The target is an RNA-binding protein.

Target sequence: MATQKFMGRNQLVARLGAQVGSPEKATAILKARGDMDASGALTSKGKKRDSMTAAERAKDRAARASGKSPAKFSYNPKTNTAKLKGF

Starting minibinder sequence: MSLEELEKYTLESAEEQLEKYFDILESGDITDKEYKEVIDGFVDLIKDIWQKFVSHGKESAEAFLRNPRMQKKLKRFRKLVDKYLEKKAKQ

Co-folded model of the target and the binder:
Amino acid sequence: MATQKFMGRNQLVARLGAQVGSPEKATAILKARGDMDASGALTSKGKKRDSMTAAERAKDRAARASGKSPAKFSYNPKTNTAKLKGF
Amino acid sequence: MSLEELEKYTLESAEEQLEKYFDILESGDITDKEYKEVIDGFVDLIKDIWQKFVSHGKESAEAFLRNPRMQKKLKRFRKLVDKYLEKKAKQ
Repeated sequence: MATQKFMGRNQLVARLGAQVGSPEKATAILKARGDMDASGALTSKGKKRDSMTAAERAKDRAARASGKSPAKFSYNPKTNTAKLKGF
Repeated sequence: MSLEELEKYTLESAEEQLEKYFDILESGDITDKEYKEVIDGFVDLIKDIWQKFVSHGKESAEAFLRNPRMQKKLKRFRKLVDKYLEKKAKQ
């Protein structure tokens, strides 16, 4: 039995929708993020982000917030955040 | 790592992450940028939970999300997001 490590479009909409109140709210969020296009398909950005690890996603969030490279951060699994390395 | 250990660590991590989002969402001066960052983190959290549990079957992720402590925090998150969106709609 193969184990799929990423959600994919349908599971993402279903799981996020259960938490935000509806599939319609979930798709609105994903479109606003640029993860989903107008037709409801995942964009290149959405597919890439779906395939990331938790550490990669956390570093990407910190990088965008700070303007620094993701490589400058280390992942903290306790808080699911990334902090600048002592480099 | 056993399923039980995974559940314990994931619960602790998810709760800490959500508590940070509560602090931001409950501030009186949340900006559109801060809201988008919170939402980005939340969408990632849902993906992170899925990835952690998928090797134990999809039902394990669903059972984790049904945990009463998780549900309490997830419902609080939704209420805070709805409150922000109502405020924005009135502008």

All structures and outcomes described here are computed predictions, and none has been measured.

In the starting design, our first reference, Trp50 rests on target Met7, Gln11 and Arg15, and Arg78 on target Val20 and Gly21. With W50M/R78L, would the binder be predicted to hold on more firmly?

No, far less firmly, and the reference stays. The binder finds no reliable position on the target, so there are no new contacts to show which substitution is responsible.

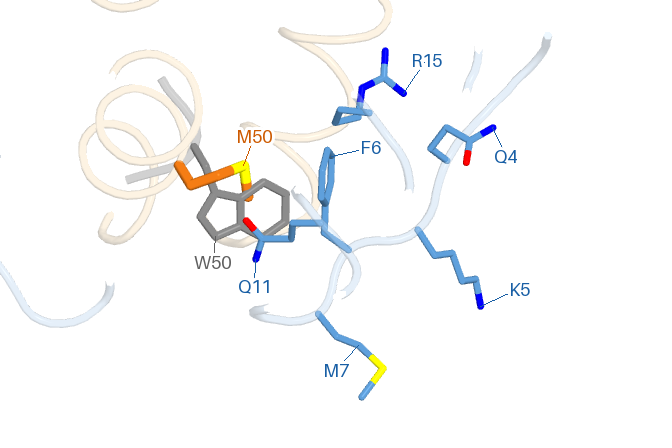
W50M near target Met7, Gln11 and Arg15, with the old side chain gray, the new one orange and the target blue. In every panel, a dashed line is a polar contact in that particular model; the discussion ignores those that don't recur across predictions.

Does W50E alone, replacing that same ring against target Met7, Gln11 and Arg15, make a better binder?

No, it is predicted to make a worse one, and Trp50 stays. Glu50 still touches target Met7 and forms a salt bridge with Arg15, but it loses Gln11, and binder Ile46 comes away from Met7. The charge pair probably cannot repay the packing a ring provides.

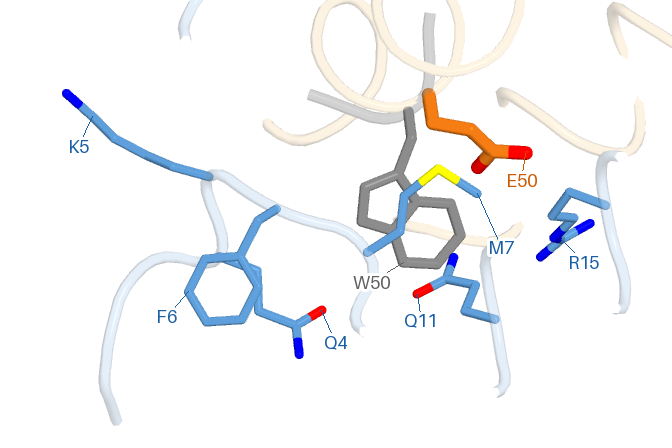
W50E beside target Met7, Gln11 and Arg15.

Binder Lys47 lies against target Leu12, Asp50 and Arg57, close to the positive charge of Arg33. Is K47Q a gain-of-affinity substitution in the prediction?

Yes, predicted affinity improves, and this becomes the reference. Gln47 keeps the contacts with target Leu12 and Arg57, adds Met7 and hydrogen-bonds to Asp50, although binder Gln51 loses its bond to Arg57. A neutral amide likely relieves repulsion among the target's arginines while still offering Asp50 a partner.

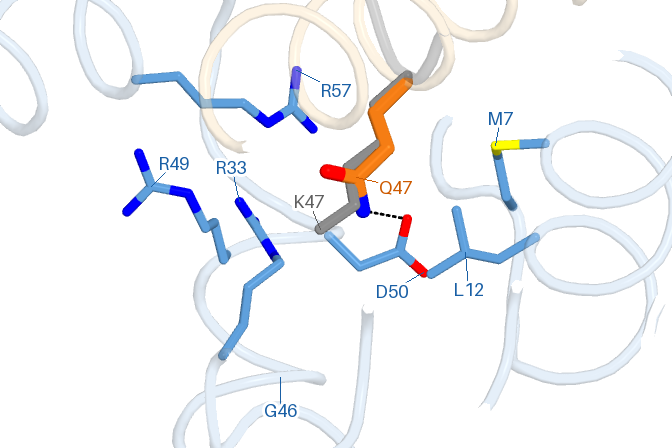
K47Q among target Met7, Leu12, Arg33, Asp50 and Arg57.

Binder Glu16 only grazes target Lys78 and Thr79. How does predicted affinity change with E16D?

It holds about steady, and the substitution is not kept. The shorter Asp16 makes no lasting contact, and binder Trp50 loses touch with target Gln11. Position 16 seems too peripheral to matter much.

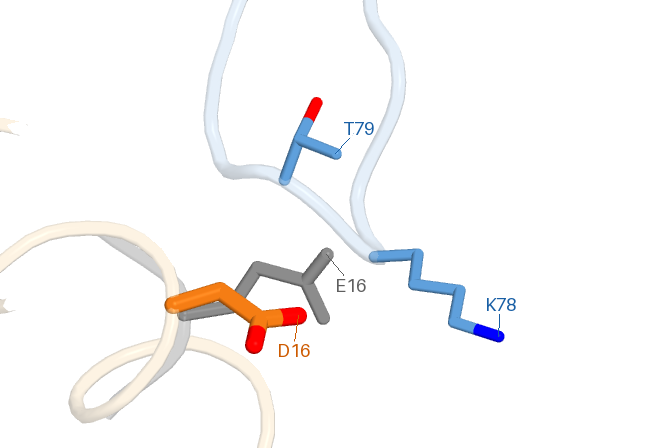
E16D near target Lys78 and Thr79.

Binder Ile46 sits against target Met7 and Arg15, and binder Asp82 forms a salt bridge with target Lys25. Would you expect I46D/D82Q to help the binder engage?

No, it is expected to hinder engagement, so the reference stands. Both new side chains merely brush the target. Lost hydrophobic packing and the lost charge pair are both plausible costs, which this step cannot separate.

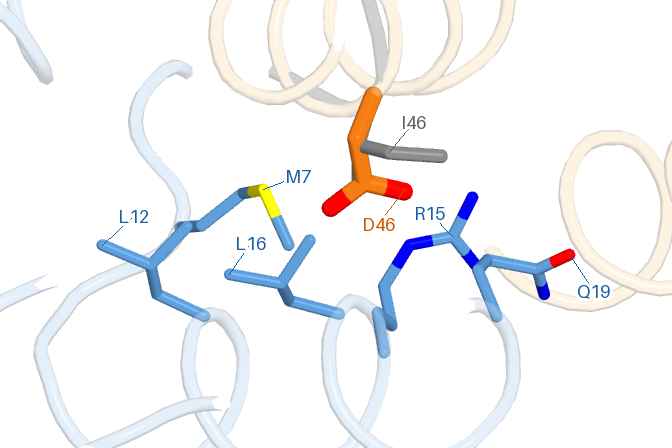
I46D facing target Met7, Leu12, Arg15, Leu16 and Gln19.

Binder Glu62 leans on target Arg15, while binder Leu65 just reaches target Gln19. Would E62K/L65N give a firmer predicted hold?

No, a far weaker one, and both are discarded. Lys62 has no stable contact, Asn65 remains marginal, and the binder's packing on target Met7 and Gln11 thins. A lysine may be repelled by target Arg15, though the change at position 65 could contribute too.

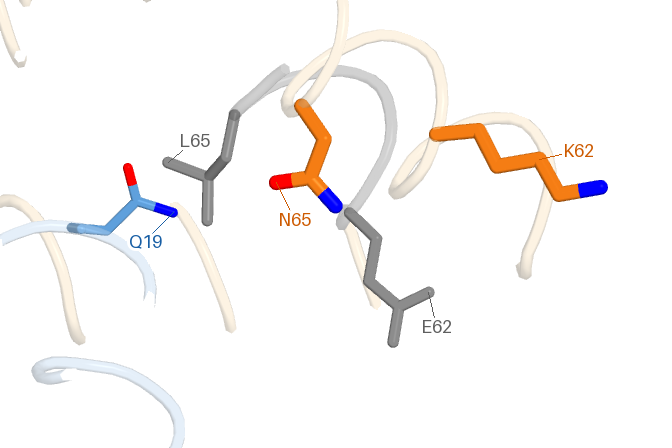
E62K/L65N near target Gln19, with the old binder overlaid on the new pose.

Binder Tyr21 has no consistent target contact, whereas Arg78 lies across target Val20 and Gly21. Does Y21F/R78E make a better binder?

No, the prediction is for a worse one, and the reference is unchanged. Phe21 also stays out of contact, and Glu78 keeps target Val20 but loses Gly21. Arginine's longer reach may matter, although an effect of Phe21 within the binder cannot be excluded.

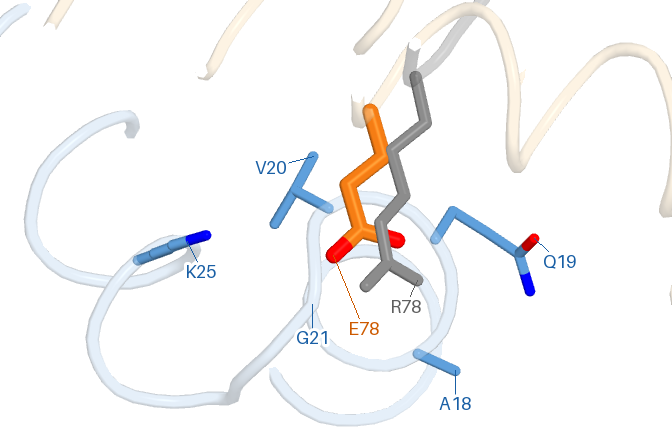
R78E near target Val20, Gly21 and Lys25.

Binder Trp50 now touches target Met7 and Gln11, and binder Leu85 has no regular partner on the target. Is W50H/L85E a predicted gain in affinity?

Yes, modelled affinity improves, and both substitutions enter the reference. His50 nestles against target Phe6 and Met7, hydrogen-bonding to the Phe6 backbone and to Arg15. Glu85 stays off the interface, so the likelier explanation is a compact ring that combines packing with hydrogen bonds, though it is not tested alone.

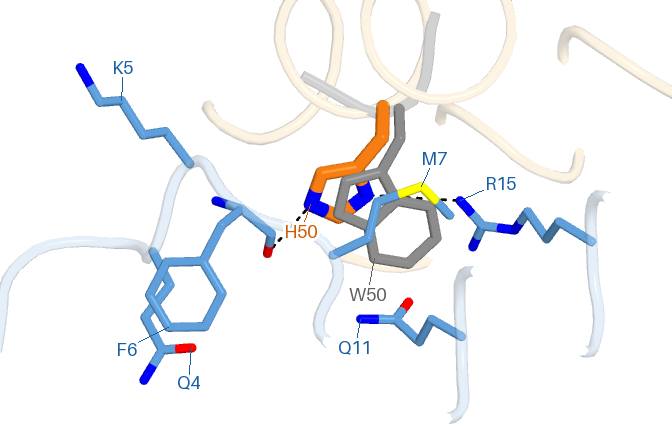
W50H beside target Phe6, Met7 and Arg15.

Binder Glu37 skims target Ala65, and binder Val54 meets target Thr3 and Lys5. What happens to predicted affinity with E37Q/V54Y?

It rises, and both are carried forward. Tyr54 lies along target Gln4 and Lys5 and bonds through its own backbone to Thr3, while binder His50 loses its bond to target Phe6. Gln37 remains marginal, which suggests, without proving, that the broad ring's fit against the target's N-terminal loop supplies the gain.

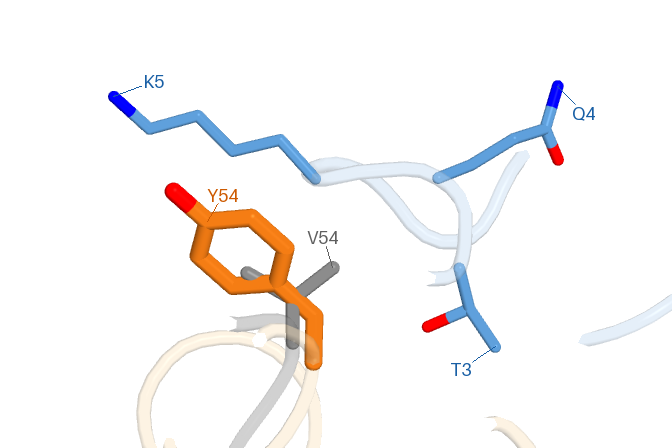
V54Y against target Thr3, Gln4 and Lys5.

Binder Gln47 contacts target Met7, Leu12 and Arg57 and bonds to Asp50, while binder Tyr54 covers the N-terminal loop. Should reverting both, with Q47K/Y54V, help engagement?

No, it is predicted to hinder it greatly, and the reference holds. Lys47 loses the hydrogen bond and brings positive charge near target Arg33 and Arg57, while Val54 falls out of contact. Both probably hurt, in line with the earlier steps at these positions.

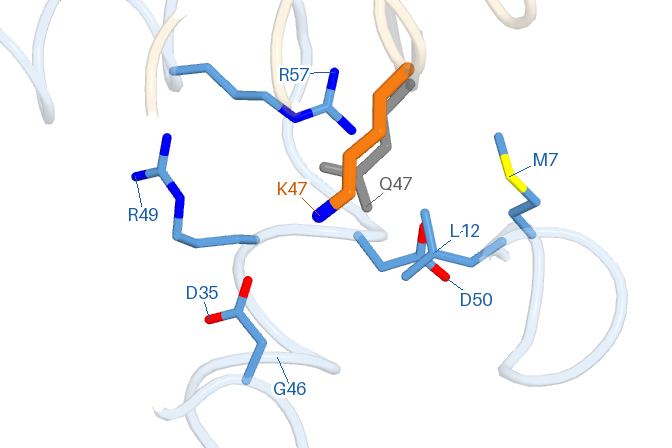
Q47K among target Met7, Leu12, Asp50 and Arg57.

Binder Leu65 now rests on target Arg15. With L65Y, would the modelled binder hold on more firmly?

No, about as firmly as before, so Leu65 stays. Tyr65 touches the same arginine, and added packing elsewhere on target Leu16 and Gln19 brings no clear benefit. The ring apparently offers little that leucine does not.

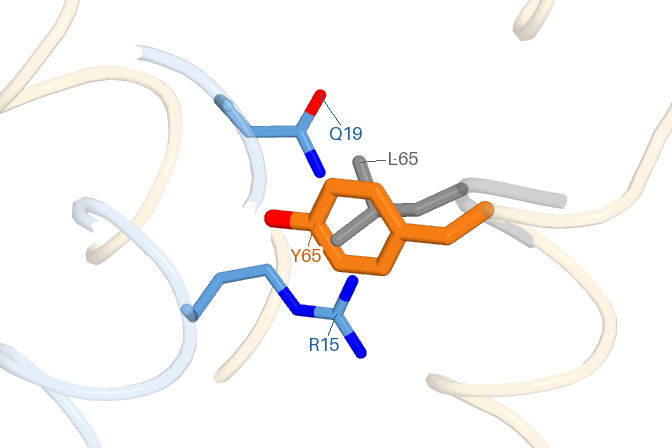
L65Y near target Arg15 and Gln19.

Binder Asp40 forms a salt bridge with target Arg33. Binder Asp48 forms another with target Arg57, besides touching Ala54 and bonding to Asn80. Does D40Q/D48Y make a better binder?

No, a far worse one is predicted, and neither is kept. No dependable bound arrangement emerges. Removing two acids from an arginine-rich contact is a likely cause, and tyrosine's bulk may add to it.

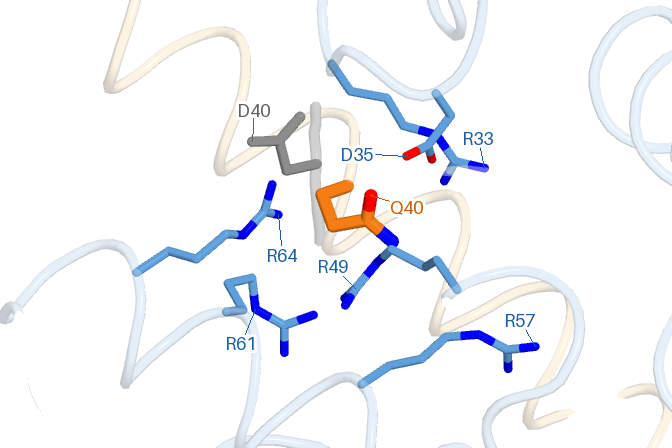
D40Q near target Arg33, Arg49, Arg61 and Arg64.

Binder Gln51 hydrogen-bonds to the backbone of target Met52, and binder Leu74 hardly reaches target Gln19. Does Q51S/L74F bring a computed gain in affinity?

Yes, predicted affinity improves, giving a new reference. Ser51 keeps the bond to target Met52, touches Thr53 and bonds to Arg57, while Phe74 settles on target Gln19. The binder's first helix trades several hydrogen bonds for packing. A snugger fit by the small serine and the greater reach of phenylalanine may both help.

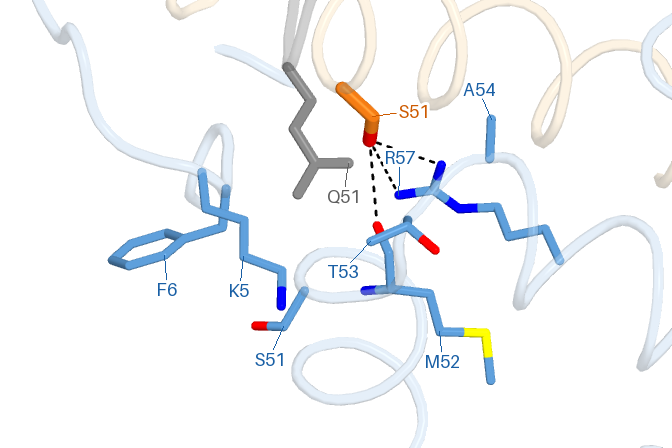
Q51S beside target Met52, Thr53 and Arg57.

Binder Val43 contacts target Leu16 and Arg33. Binder His50 lies on target Phe6 and Met7, bonding to Arg15 and the backbones of Gln4 and Phe6. Would you expect V43L/H50E to aid engagement?

No, predicted engagement suffers badly, and the reference remains. Leu43 adds target Leu30. Glu50 pairs with target Arg15 and bonds to Gln11, but gives up both backbone bonds and the Phe6 packing. As with W50E, a salt bridge seems a poor exchange for a ring, though the larger Leu43 may share the blame.

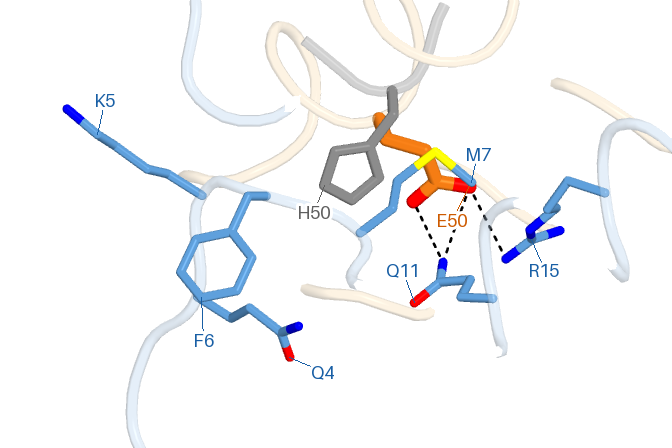
H50E near target Gln4, Phe6, Gln11 and Arg15.

Binder Gln47 sits against target Met7, Leu12 and Arg57, its backbone bonding to Arg57, and binder His50 bonds to target Gln4, Phe6 and Arg15. Would Q47M/H50W tighten the predicted hold?

No, it loosens it greatly, and both are dropped. Met47 leaves target Met7 and Leu12 for Arg49 and Asp50, while Trp50 covers target Phe6, Met7 and Gln11. Neither keeps its predecessor's hydrogen bonding, suggesting that packing alone is not enough here.

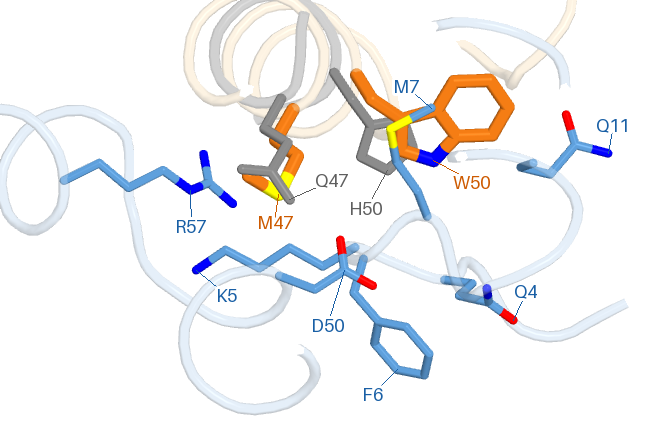
Q47M/H50W among target Phe6, Met7, Gln11, Asp50 and Arg57.

Binder Gln47 has those same contacts, and Glu59 makes no persistent contact with the target. Does Q47I/E59T make a better binder?

No, it is modelled as far worse and is not retained. Ile47 touches the same target residues but lacks the backbone bond to Arg57, Thr59 stays clear, and contacts along the binder's first helix rearrange. A branched hydrophobic residue may suit this partly polar site poorly, but the contacts do not fully explain so large a loss.

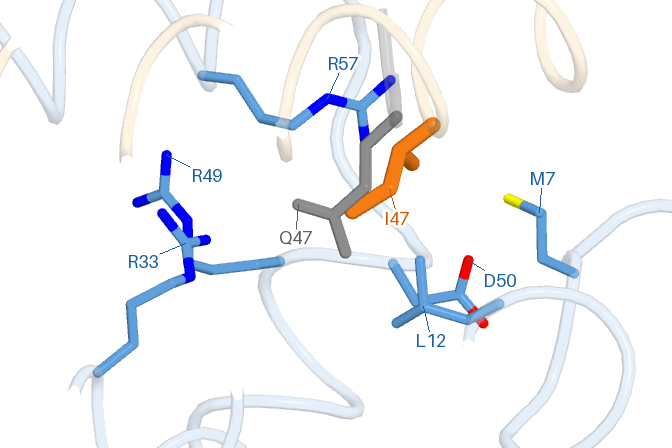
Q47I among target Met7, Leu12 and Arg57.

Binder Asp48 engages target Ala54, Arg57 and Asn80, and binder Arg78 spans target Val20 and Gly21. How does predicted affinity respond to D48E/R78I?

It falls sharply, and the reference stays. The binder shifts on the target, with Glu48 losing the salt bridge to target Arg57 and Ile78 touching only target Val20. Since glutamate preserves the charge, length may matter at position 48, although Ile78 could also drive the loss.

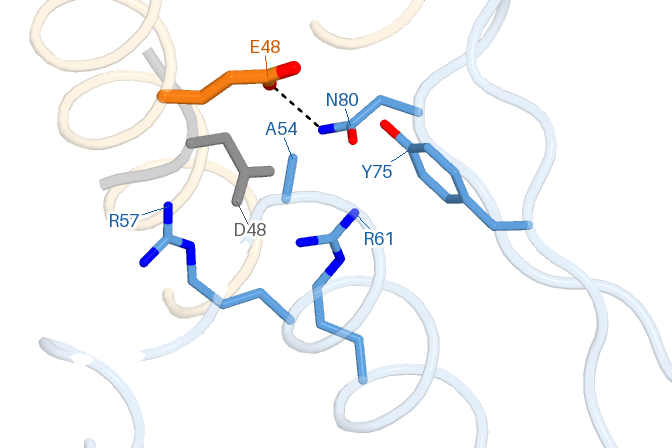
D48E near target Ala54, Arg57 and Asn80.

Binder Lys52 touches target Ala54 and bonds to Asn80, while binder Glu62 forms a salt bridge with target Arg15. Should K52Q/E62M help the binder engage?

No, it is expected to hinder it, and neither is adopted. Gln52 only skims target Ala54, and Met62 rests on target Arg15 without a charge pair. Each loses a polar interaction, and either loss could account for the decline.

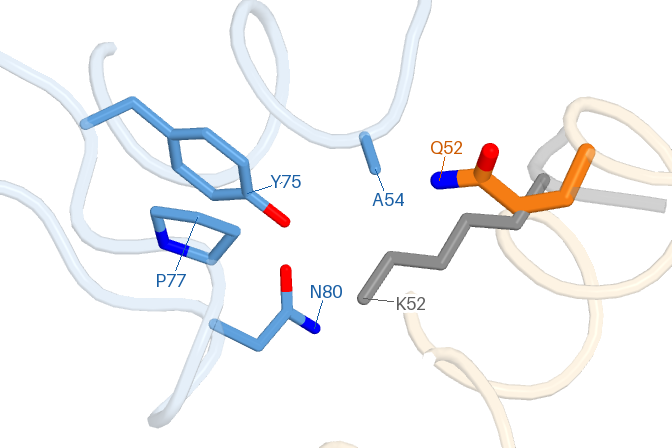
K52Q near target Ala54 and Asn80.

Which design comes out best overall?

It is the one carrying E37Q/K47Q/W50H/Q51S/V54Y/L74F/L85E, predicted to bind far better than the start, with a confidently modelled interface.

Final sequence: MSLEELEKYTLESAEEQLEKYFDILESGDITDKEYKQVIDGFVDLIQDIHSKFYSHGKESAEAFLRNPRMQKKFKRFRKLVDKYEEKKAKQ

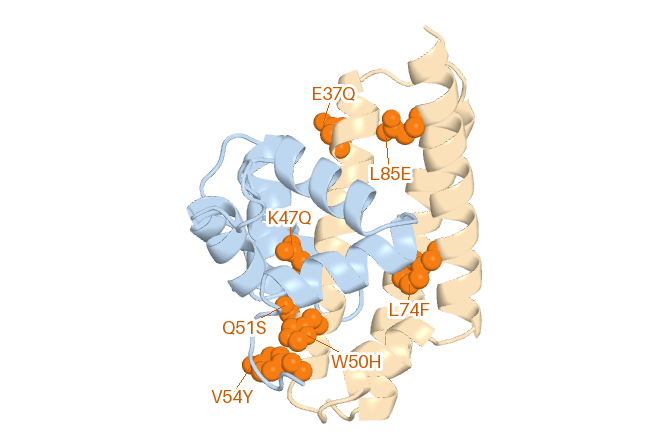
The final complex, with the target pale blue, the binder pale orange and side chains that differ from the start as orange spheres.

What does this target want from a binder?

The predictions favor an interface carried by the binder's second helix. Its acids Asp40, Asp44 and Asp48 meet target Arg33, Arg49, Arg57 and Arg61, while its hydrophobic Phe42, Val43 and Ile46 cover the target helix around Arg15 and Leu16. The favored designs have a neutral amide at 47, a compact hydrogen-bonding ring at 50, a small polar residue at 51 and an aromatic at 54, with Lys52 reaching target Asn80. From the other helices, binder Glu62 and Asp82 pair with target Arg15 and Lys25, and binder Phe74 and Arg78 cover target Gln19 to Gly21.

The predictions argue against lysine at 47 or 62, hydrophobic replacements at 47, acids at 46 or 50, shorter residues at 78, and disturbing Asp40 or Asp48. Only the preferences for glutamine over lysine at 47 and tryptophan over glutamate at 50 rest on single substitutions; the rest are inferred from paired changes or modelled contacts.